# Side-chain recognition between a nanobody and a cyanobacterial protein

The target is a protein from Cyanophyceae described as similar to Q55878.

Target sequence: MQTKPLESNTTNLIKLRSSQPESLKAMIQTDLNNRLRDLESGLQKTQARLKQFETQYQWSTEQFVDLFTNDQLQHSEDFDEWLGESWMLDKIQQKIAIIKEIEFVD

Starting nanobody binder, numbered sequentially rather than by an antibody scheme: QVQLVESGGGMVQPGGSLRLSCAASGFTFEVVMMSWVRRAPGKGPEWVSTIIGYDGSKSYADSVKGRFTISRDNAKNTLYLQMNSLKPEDTALYYCTAFVLYEEGGGFHNRYYWGQGTQVTVSS

Co-folded model of the target and the binder:
């Protein structure tokens, strides 16, 4: 009986070919660290803006998104901006997670 | 450069129908939502309808529910507003808007873009 692996490394693997693989790896790592720093800065700004909305309206962002996406709120510029900031938070967190889980394997 | 160009406006009798289109171009990023906003003579802007980019959720102002339908063709980058059972009160300049997530120079921000509008006139 064949058991399923806990995770499939072949579906999560990217292969790169280079005549100077250690130089390429160093370049990639530097760029990823720079991008991570920028993403973490953006995360802090987005979280601060979301807290401002939550304080103003006395809802959590999760409660707001549920109301908005189920058509239970009338449009306002504040609500559009709040949804946009929640979307931005989600995208920033996804990119940070992708970068932080990278492993260079041989 | 992002551009939103509305079309499909015109003069129609009460009870008639029109389909507005908004051709979007220059997007290299994610669209959080697209909306229709209208401005009647002598009045401020009134939100009409929104479609959310993430899951396609749609919302409508109470004044148009059941009569208007928002839709988006992602392959053509085009937003639509099907307007049925039109009333004189629907007479307005209709704007297409896009609220987008930008990643630029390693940073993130949201930005509104507006079209120039298309006129809808409902009169007997």
């Amino acid at each position: 009986m064949q058991t399923k692996p806990l995770e499939s490394n072949t579906t999560n693997l990217i292969k790169l070919r280079s005549s100077q693989p250690e130089s390429l790896k160093a370049m990639i790592q530097t760029d990823l660290n720079n991008r991570l720093r920028d993403l973490e800065s953006g995360l802090q700004k987005t979280q601060a803006r979301l807290k401002q909305f939550e304080t103003q309206y006395q809802w959590s962002t999760e409660q707001f998104v549920d109301l908005f996406t189920n058509d239970q709120l009338q449009h306002s510029e504040d609500f559009d901006e709040w949804l946009g900031e929640s979307w931005m938070l989600d995208k920033i967190q996804q990119k940070i997670a992708i970068i932080k889980e990278i492993e260079f394997v041989d | 450069q992002v551009q939103l160009v509305e079309s499909g406006g015109g003069m129609v009798q009460p009870g008639g129908s029109l389909r507005l289109s908004c051709a979007a171009s220059g997007f290299t990023f994610e669209v959080v939502m697209m909306s229709w906003v209208r401005r009647a003579p002598g009045k401020g802007p009134e939100w009409v309808s929104t479609i959310i980019g993430y899951d396609g959720s749609k919302s409508y102002a109470d004044s148009v529910k059941g009569r208007f339908t928002i839709s988006r063709d992602n392959a053509k980058n085009t937003l639509y507003l099907q307007m049925n059972s039109l009333k004189p009160e629907d007479t307005a300049l209709y704007y297409c808007t896009a609220f987008v997530l930008y990643e630029e120079g390693g940073g993130f921000h949201n930005r509104y873009y507006w079209g120039q509008g298309t006129q809808v006139t409902v009169s007997s």

All structures and binding outcomes here are computed predictions, not measurements.

## Candidate 1

Two edits enter the binder together: tyrosine 54 to histidine in CDR2 and tyrosine 112 to proline in CDR3. Tyr54 rests against target Trp87, while Tyr112 hydrogen-bonds to target Asp80.

The predicted effect on binding is strongly unfavorable, and the starting design remains the current lead. No reliable bound arrangement emerges. Proline cannot supply the tyrosine's hydrogen bond and may distort the loop, but the two edits cannot be judged separately.

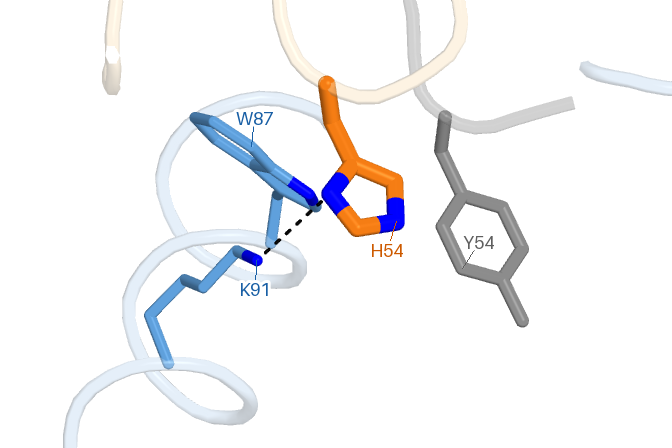
Tyrosine 54 to histidine, with the old side chain in gray, the new one in orange, and target Trp87 and Lys91 in blue. Only one of the repeated predictions is pictured each time, with dashes for its possible hydrogen bonds; the text goes by what most predictions agree on, which may be fewer bonds.

## Candidate 2

The edit is methionine 33 to leucine in CDR1, where the methionine lies against target Asp80 and Leu83.

The leucine form is predicted to perform far better than the current lead and replaces it. Leu33 keeps Asp80 and exchanges Leu83 for target Phe68. Elsewhere, binder Glu30 and Leu101 gain contact with target Trp87, and binder Ile52 with target Thr69. The shorter, branched side chain probably lets the surrounding surface seat more closely.

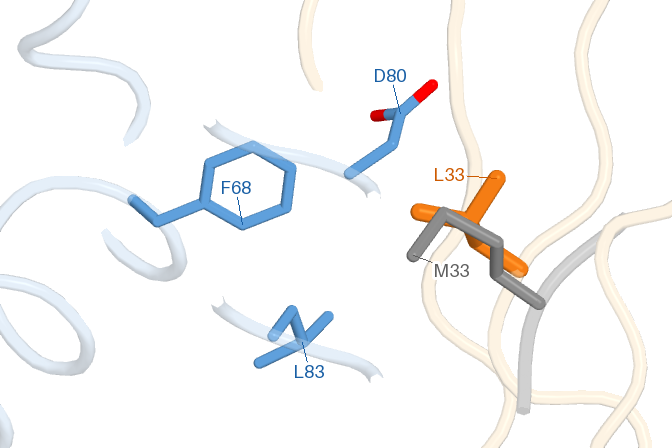
Methionine 33 to leucine, beside target Phe68, Asp80 and Leu83.

## Candidate 3

This candidate changes tyrosine 54 to arginine, replacing a ring that leans on target Trp87.

The modeled complex suggests tighter binding, and the variant becomes the current lead. Arg54 still touches Trp87 and adds a salt bridge to target Asp90, while binder Ile52 also reaches Trp87. Arginine's long stem can cover an aromatic surface while its tip pairs with an acid, which apparently outweighs the like charge of nearby target Lys91.

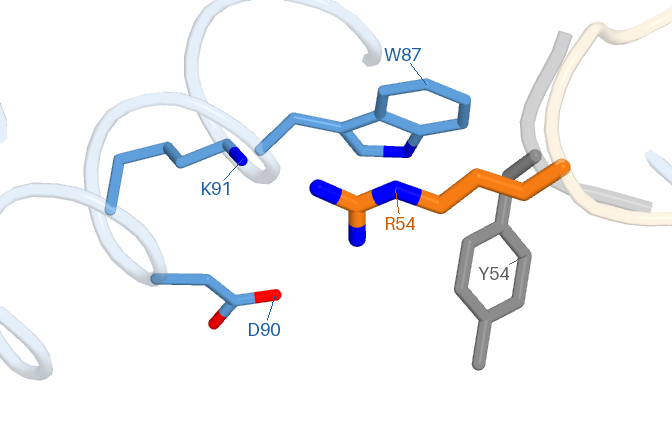
Tyrosine 54 to arginine, with target Trp87, Asp90 and Lys91.

## Candidate 4

In CDR3, the edit is phenylalanine 108 to isoleucine. The ring lies along a target helix, touching Met88, Lys91, Ile92 and Lys95.

In the prediction, the variant looks like a worse binder than the current lead, so Phe108 stays. Isoleucine reaches the same residues, and small changes elsewhere include binder Asn110 leaving target Gly84. These contacts do not clearly explain the loss, though a broad ring may cover this surface more fully.

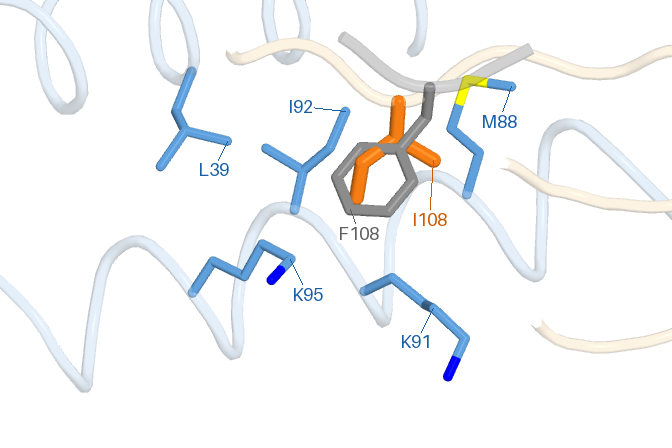
Phenylalanine 108 to isoleucine, among target Leu39, Met88, Lys91, Ile92 and Lys95.

## Candidate 5

The edit leucine 101 to isoleucine alters a CDR3 residue that meets target Trp87, Met88 and Lys91.

With this edit in the binder, predicted affinity holds about level, and the current lead is kept. Ile101 retains those neighbors and adds target Gly84, which binder Asn110 gives up. The site seems to accept either branching pattern in a hydrophobic side chain of this size.

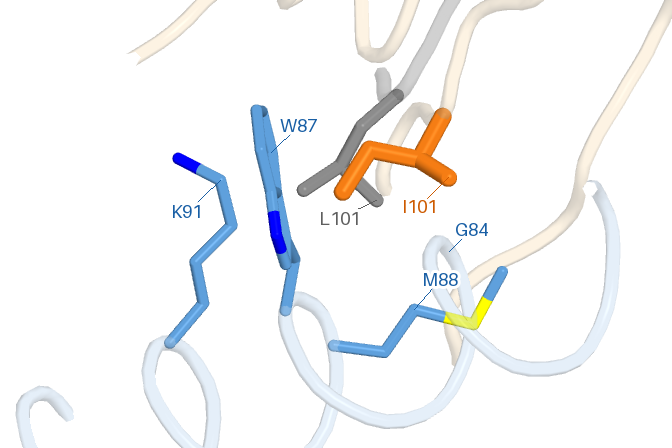
Leucine 101 to isoleucine, against target Gly84, Trp87, Met88 and Lys91.

## Candidate 6

Serine 57 to leucine in CDR2 accompanies leucine 101 to tryptophan. Ser57 touches target Thr69 and hydrogen-bonds to its backbone; Leu101 contacts target Trp87, Met88 and Lys91.

The computed effect on binding is very unfavorable, and neither edit is kept. Leu57 touches Thr69 without the hydrogen bond. Trp101 sits against target Gly84, Glu85 and Met88, hydrogen-bonding to Glu85. The binder shifts, and its Val32, Leu33 and Ile52 lose target Leu83, Phe68 and Thr69, respectively. Added bulk at either site, or the missing serine hydroxyl, could be responsible.

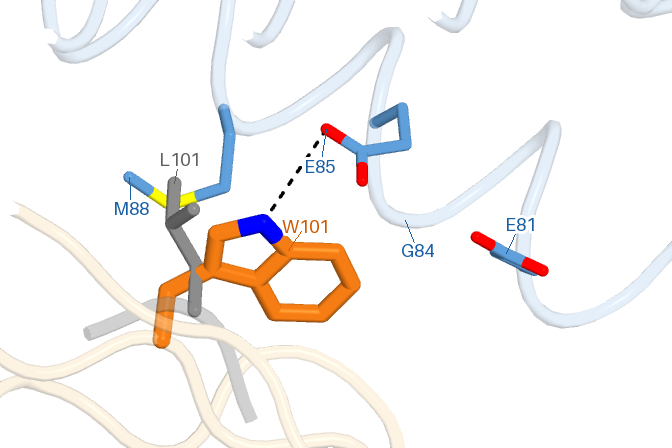
Leucine 101 to tryptophan near target Glu81, Gly84, Glu85 and Met88, with the old binder laid onto the new pose.

## Candidate 7

The edits are valine 32 to isoleucine in CDR1 and serine 59 to lysine in CDR2. Val32 meets target Leu83, Gly84 and Trp87, and Ser59 touches Asp71 in a target loop.

This form is predicted to perform on a par with the current lead, which stays. Ile32 keeps the same neighbors. Lys59 forms a salt bridge with target Asp71, touches Phe68 and hydrogen-bonds to the Leu73 backbone, while binder Ile52 loses target Trp87. The new polar bonds may only repay the cost of ordering and desolvating lysine, or the edits may offset each other.

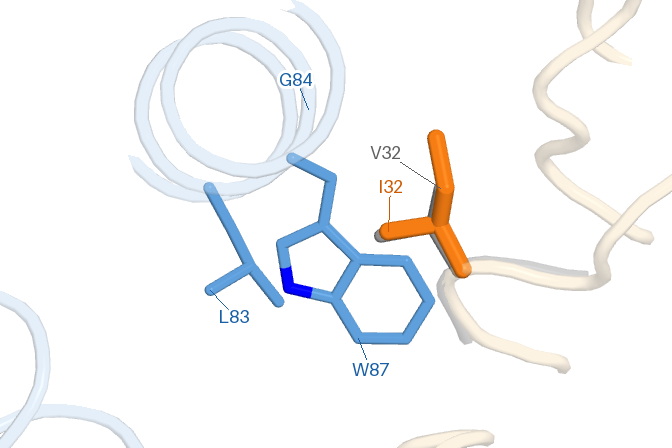
Valine 32 to isoleucine, beside target Leu83, Gly84 and Trp87.

## Candidate 8

Isoleucine 52 to phenylalanine in CDR2 is paired with glutamate 103 to arginine in CDR3. Ile52 nestles among target Phe68, Thr69, Leu83 and Trp87, and Glu103 forms a salt bridge with target Lys95.

Modeling suggests much looser binding than for the current lead, and both edits are dropped. The binder cannot be placed with confidence. The ring may crowd a snug site, and arginine may repel Lys95, but neither explanation is isolated.

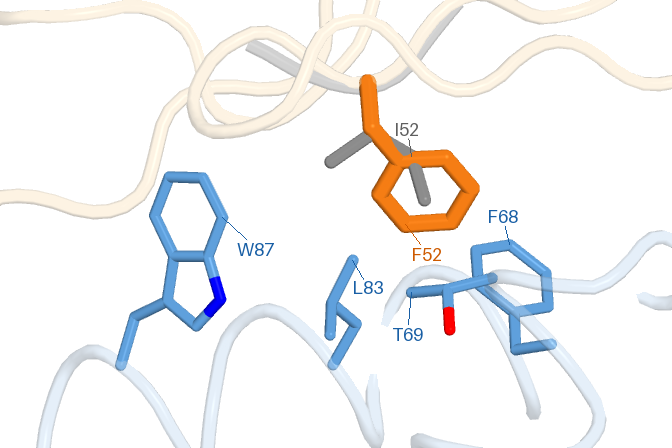
Isoleucine 52 to phenylalanine, laid onto the earlier design's pose among target Phe68, Thr69, Leu83 and Trp87.

## Candidate 9

The edit is arginine 54 to leucine. Arg54 touches target Trp87 and pairs with Asp90, close to Lys91.

The modeled variant looks like a weaker binder than the current lead, so arginine remains. Leu54 preserves the Trp87 contact but cannot form the salt bridge, and binder Ile52 loses Trp87. Like the comparison with tyrosine, this suggests that nonpolar contact alone leaves part of the site's potential unused.

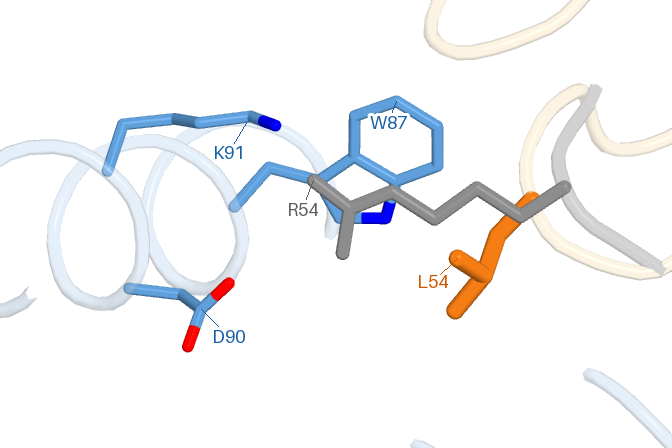
Arginine 54 to leucine, with target Trp87, Asp90 and Lys91.

## Candidate 10

This candidate combines leucine 101 to isoleucine with tyrosine 112 to arginine. Leu101 lies against target Trp87, Met88 and Lys91, while Tyr112 touches and hydrogen-bonds to target Asp80.

With both edits in place, predicted affinity rises, and the variant becomes the current lead. Arg112 forms salt bridges with target Glu77 and Asp80, and Ile101 again takes over target Gly84 from binder Asn110. Because the isoleucine edit alone is neutral in candidate 5, the gain probably comes from placing a positive charge beside these acids.

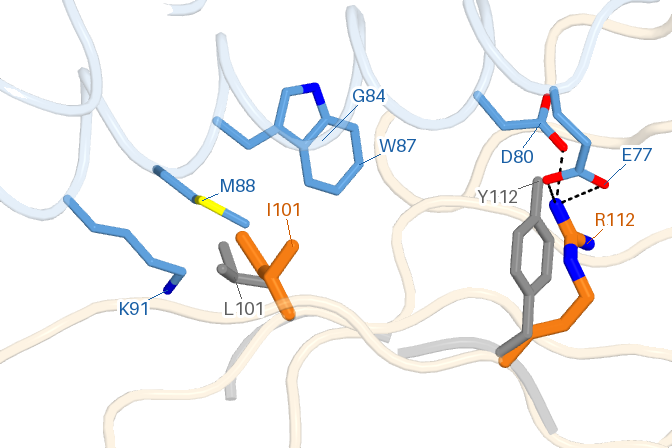
Leucine 101 to isoleucine and tyrosine 112 to arginine, with target Glu77, Asp80, Gly84, Trp87, Met88 and Lys91.

## Candidate 11

The edit leucine 33 to lysine replaces a side chain that contacts target Phe68 and Asp80.

Its predicted effect on binding is sharply unfavorable, and the current lead stands. Lys33 forms a salt bridge with Asp80 but loses Phe68, and binder Ile52 parts from target Thr69, Leu83 and Trp87. An ion pair seems poor compensation for disturbing this hydrophobic cluster, particularly when binder Arg112 already pairs with Asp80.

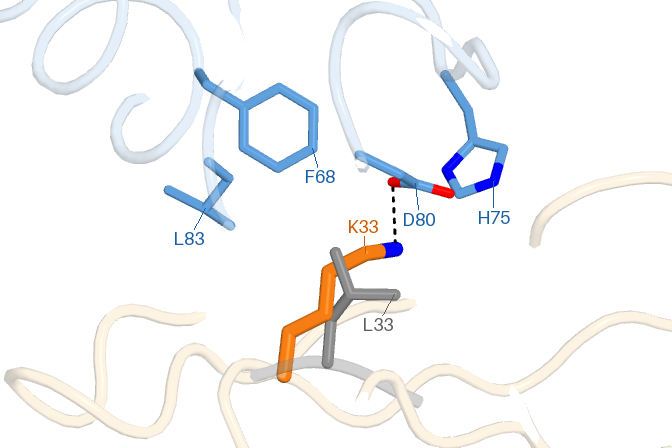
Leucine 33 to lysine, among target Phe68, His75, Asp80 and Leu83.

## Candidate 12

Here the edit is arginine 112 to aspartate. The arginine makes salt bridges with target Glu77 and Asp80.

The aspartate form is expected to perform worse than the current lead and is set aside. Asp112 makes no lasting contact with the target. A short, negative side chain cannot replace those bridges and is probably repelled by the acidic patch.

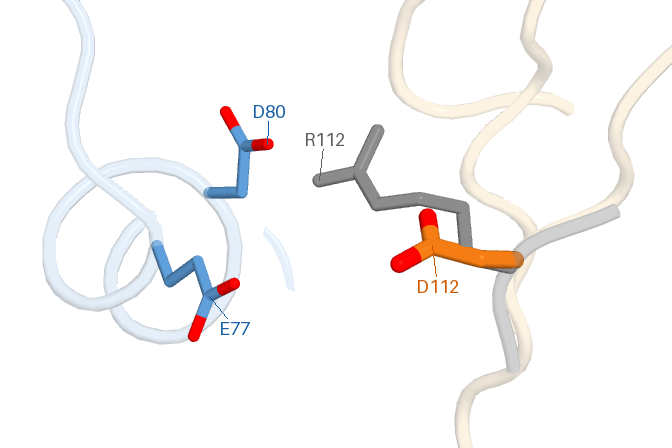
Arginine 112 to aspartate, near target Glu77 and Asp80.

## Candidate 13

In CDR3, histidine 109 to valine changes a residue that only grazes target Met88.

The modeled complex suggests essentially unchanged binding, and the current lead keeps its histidine. Val109 likewise just brushes Met88, so this position probably contributes little to recognition with either side chain.

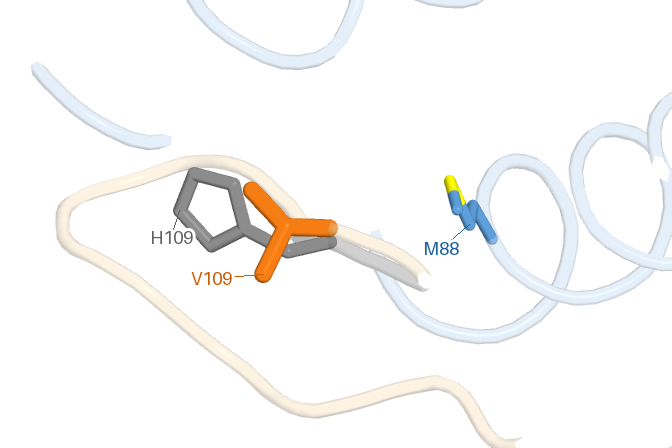
Histidine 109 to valine, near target Met88.

## Candidate 14

Serine 57 to phenylalanine comes with glycine 106 to threonine in CDR3. Ser57 touches target Thr69 and hydrogen-bonds to its backbone, while Gly106 makes marginal contact with target Asp38.

In the model, this looks like a far worse binder than the current lead, and both edits are discarded. Phe57 touches target Thr69 and Asp71 without the hydrogen bond, and Thr106 settles against Asp38. Binder Leu33, Ile52 and Ser59 lose target Phe68, Thr69 and Asp71, respectively. Similar losses in candidate 6 cast suspicion on bulk at position 57, although removing a flexible glycine could also matter.

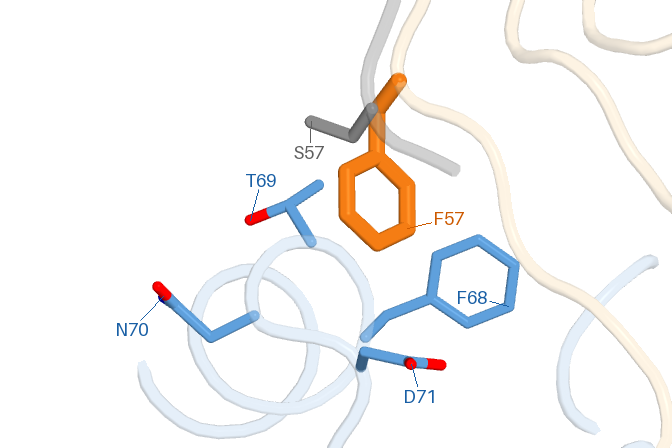
Serine 57 to phenylalanine, beside target Phe68, Thr69, Asn70 and Asp71.

## Candidate 15

The edits are arginine 54 to histidine and glutamate 103 to threonine. Arg54 engages target Trp87 and Asp90; in the current lead, Glu103 forms salt bridges with target Arg35 and Lys95.

When both enter the binder, predicted affinity falls, and neither is carried forward. His54 keeps only Trp87, Thr103 has no stable target partner, and binder Ile52 loses Trp87. Losing the Asp90 bridge could be enough, as candidate 9 suggests, but the threonine's share is unresolved.

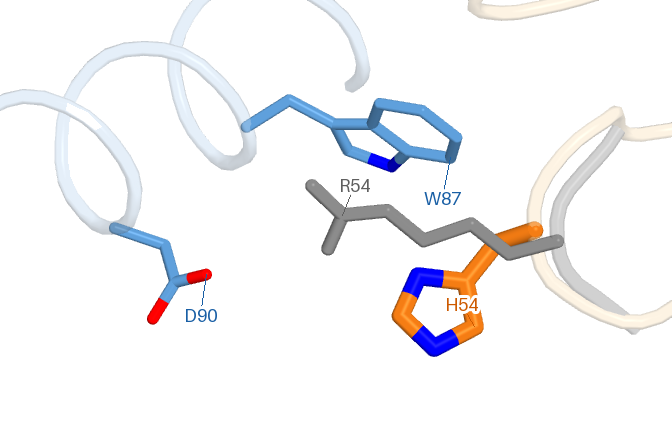
Arginine 54 to histidine, with target Trp87 and Asp90.

## Candidate 16

The edit is glutamate 103 to tryptophan. Glu103 lies against target Lys95 and pairs with both it and Arg35.

The computed effect on binding is roughly neutral, and the current lead is retained. Trp103 gives up the salt bridges and rests instead on target Asp38 and Leu39. New surface contact plausibly compensates for the lost charge pairing.

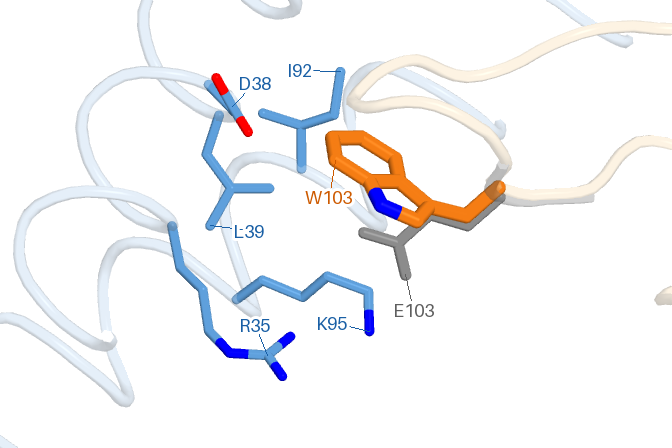
Glutamate 103 to tryptophan, among target Arg35, Asp38, Leu39, Ile92 and Lys95.

## The best design and what the target favors

Candidate 10 ranks highest, with a confidently modeled interface and far better predicted binding than the starting design. It carries methionine 33 to leucine, tyrosine 54 to arginine, leucine 101 to isoleucine and tyrosine 112 to arginine.

Final sequence: QVQLVESGGGMVQPGGSLRLSCAASGFTFEVVLMSWVRRAPGKGPEWVSTIIGRDGSKSYADSVKGRFTISRDNAKNTLYLQMNSLKPEDTALYYCTAFVIYEEGGGFHNRRYWGQGTQVTVSS

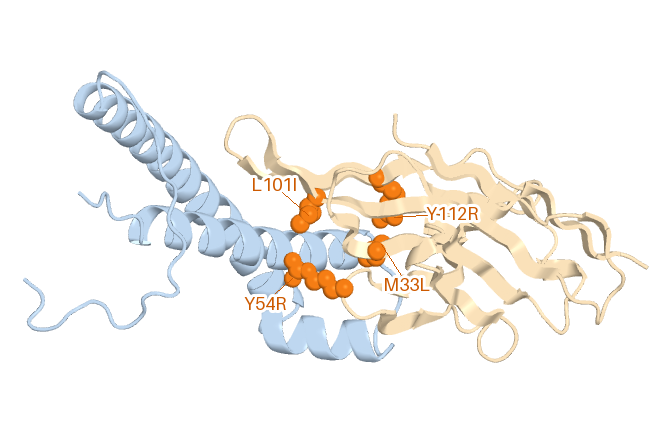
The whole final complex, with the target in pale blue, the binder in pale orange and the side chains that differ from the start as orange spheres.

The predictions favor a closely fitted hydrophobic center over target Phe68, Leu83, Trp87 and Met88. In the binder, that means leucine at 33, leucine or isoleucine at 101, and phenylalanine rather than isoleucine at 108. Binder Val32 and Ile52 also line this surface, and Ser57 bonds to the target backbone beside it, though none of these is varied alone.

Around that center, the predictions favor arginine at binder position 54, facing target Asp90, and at 112, facing target Glu77 and Asp80. Binder position 103 accepts glutamate or tryptophan, and 109 accepts histidine or valine.

They disfavor lysine at 33, aspartate at 112 and loss of the salt bridge at 54. Large side chains at 52, 57 and 101, arginine at 103, threonine at 106 and proline at 112 are suspect on the evidence of paired edits only. Overall, added charge pairing is predicted to help where it leaves the hydrophobic fit intact.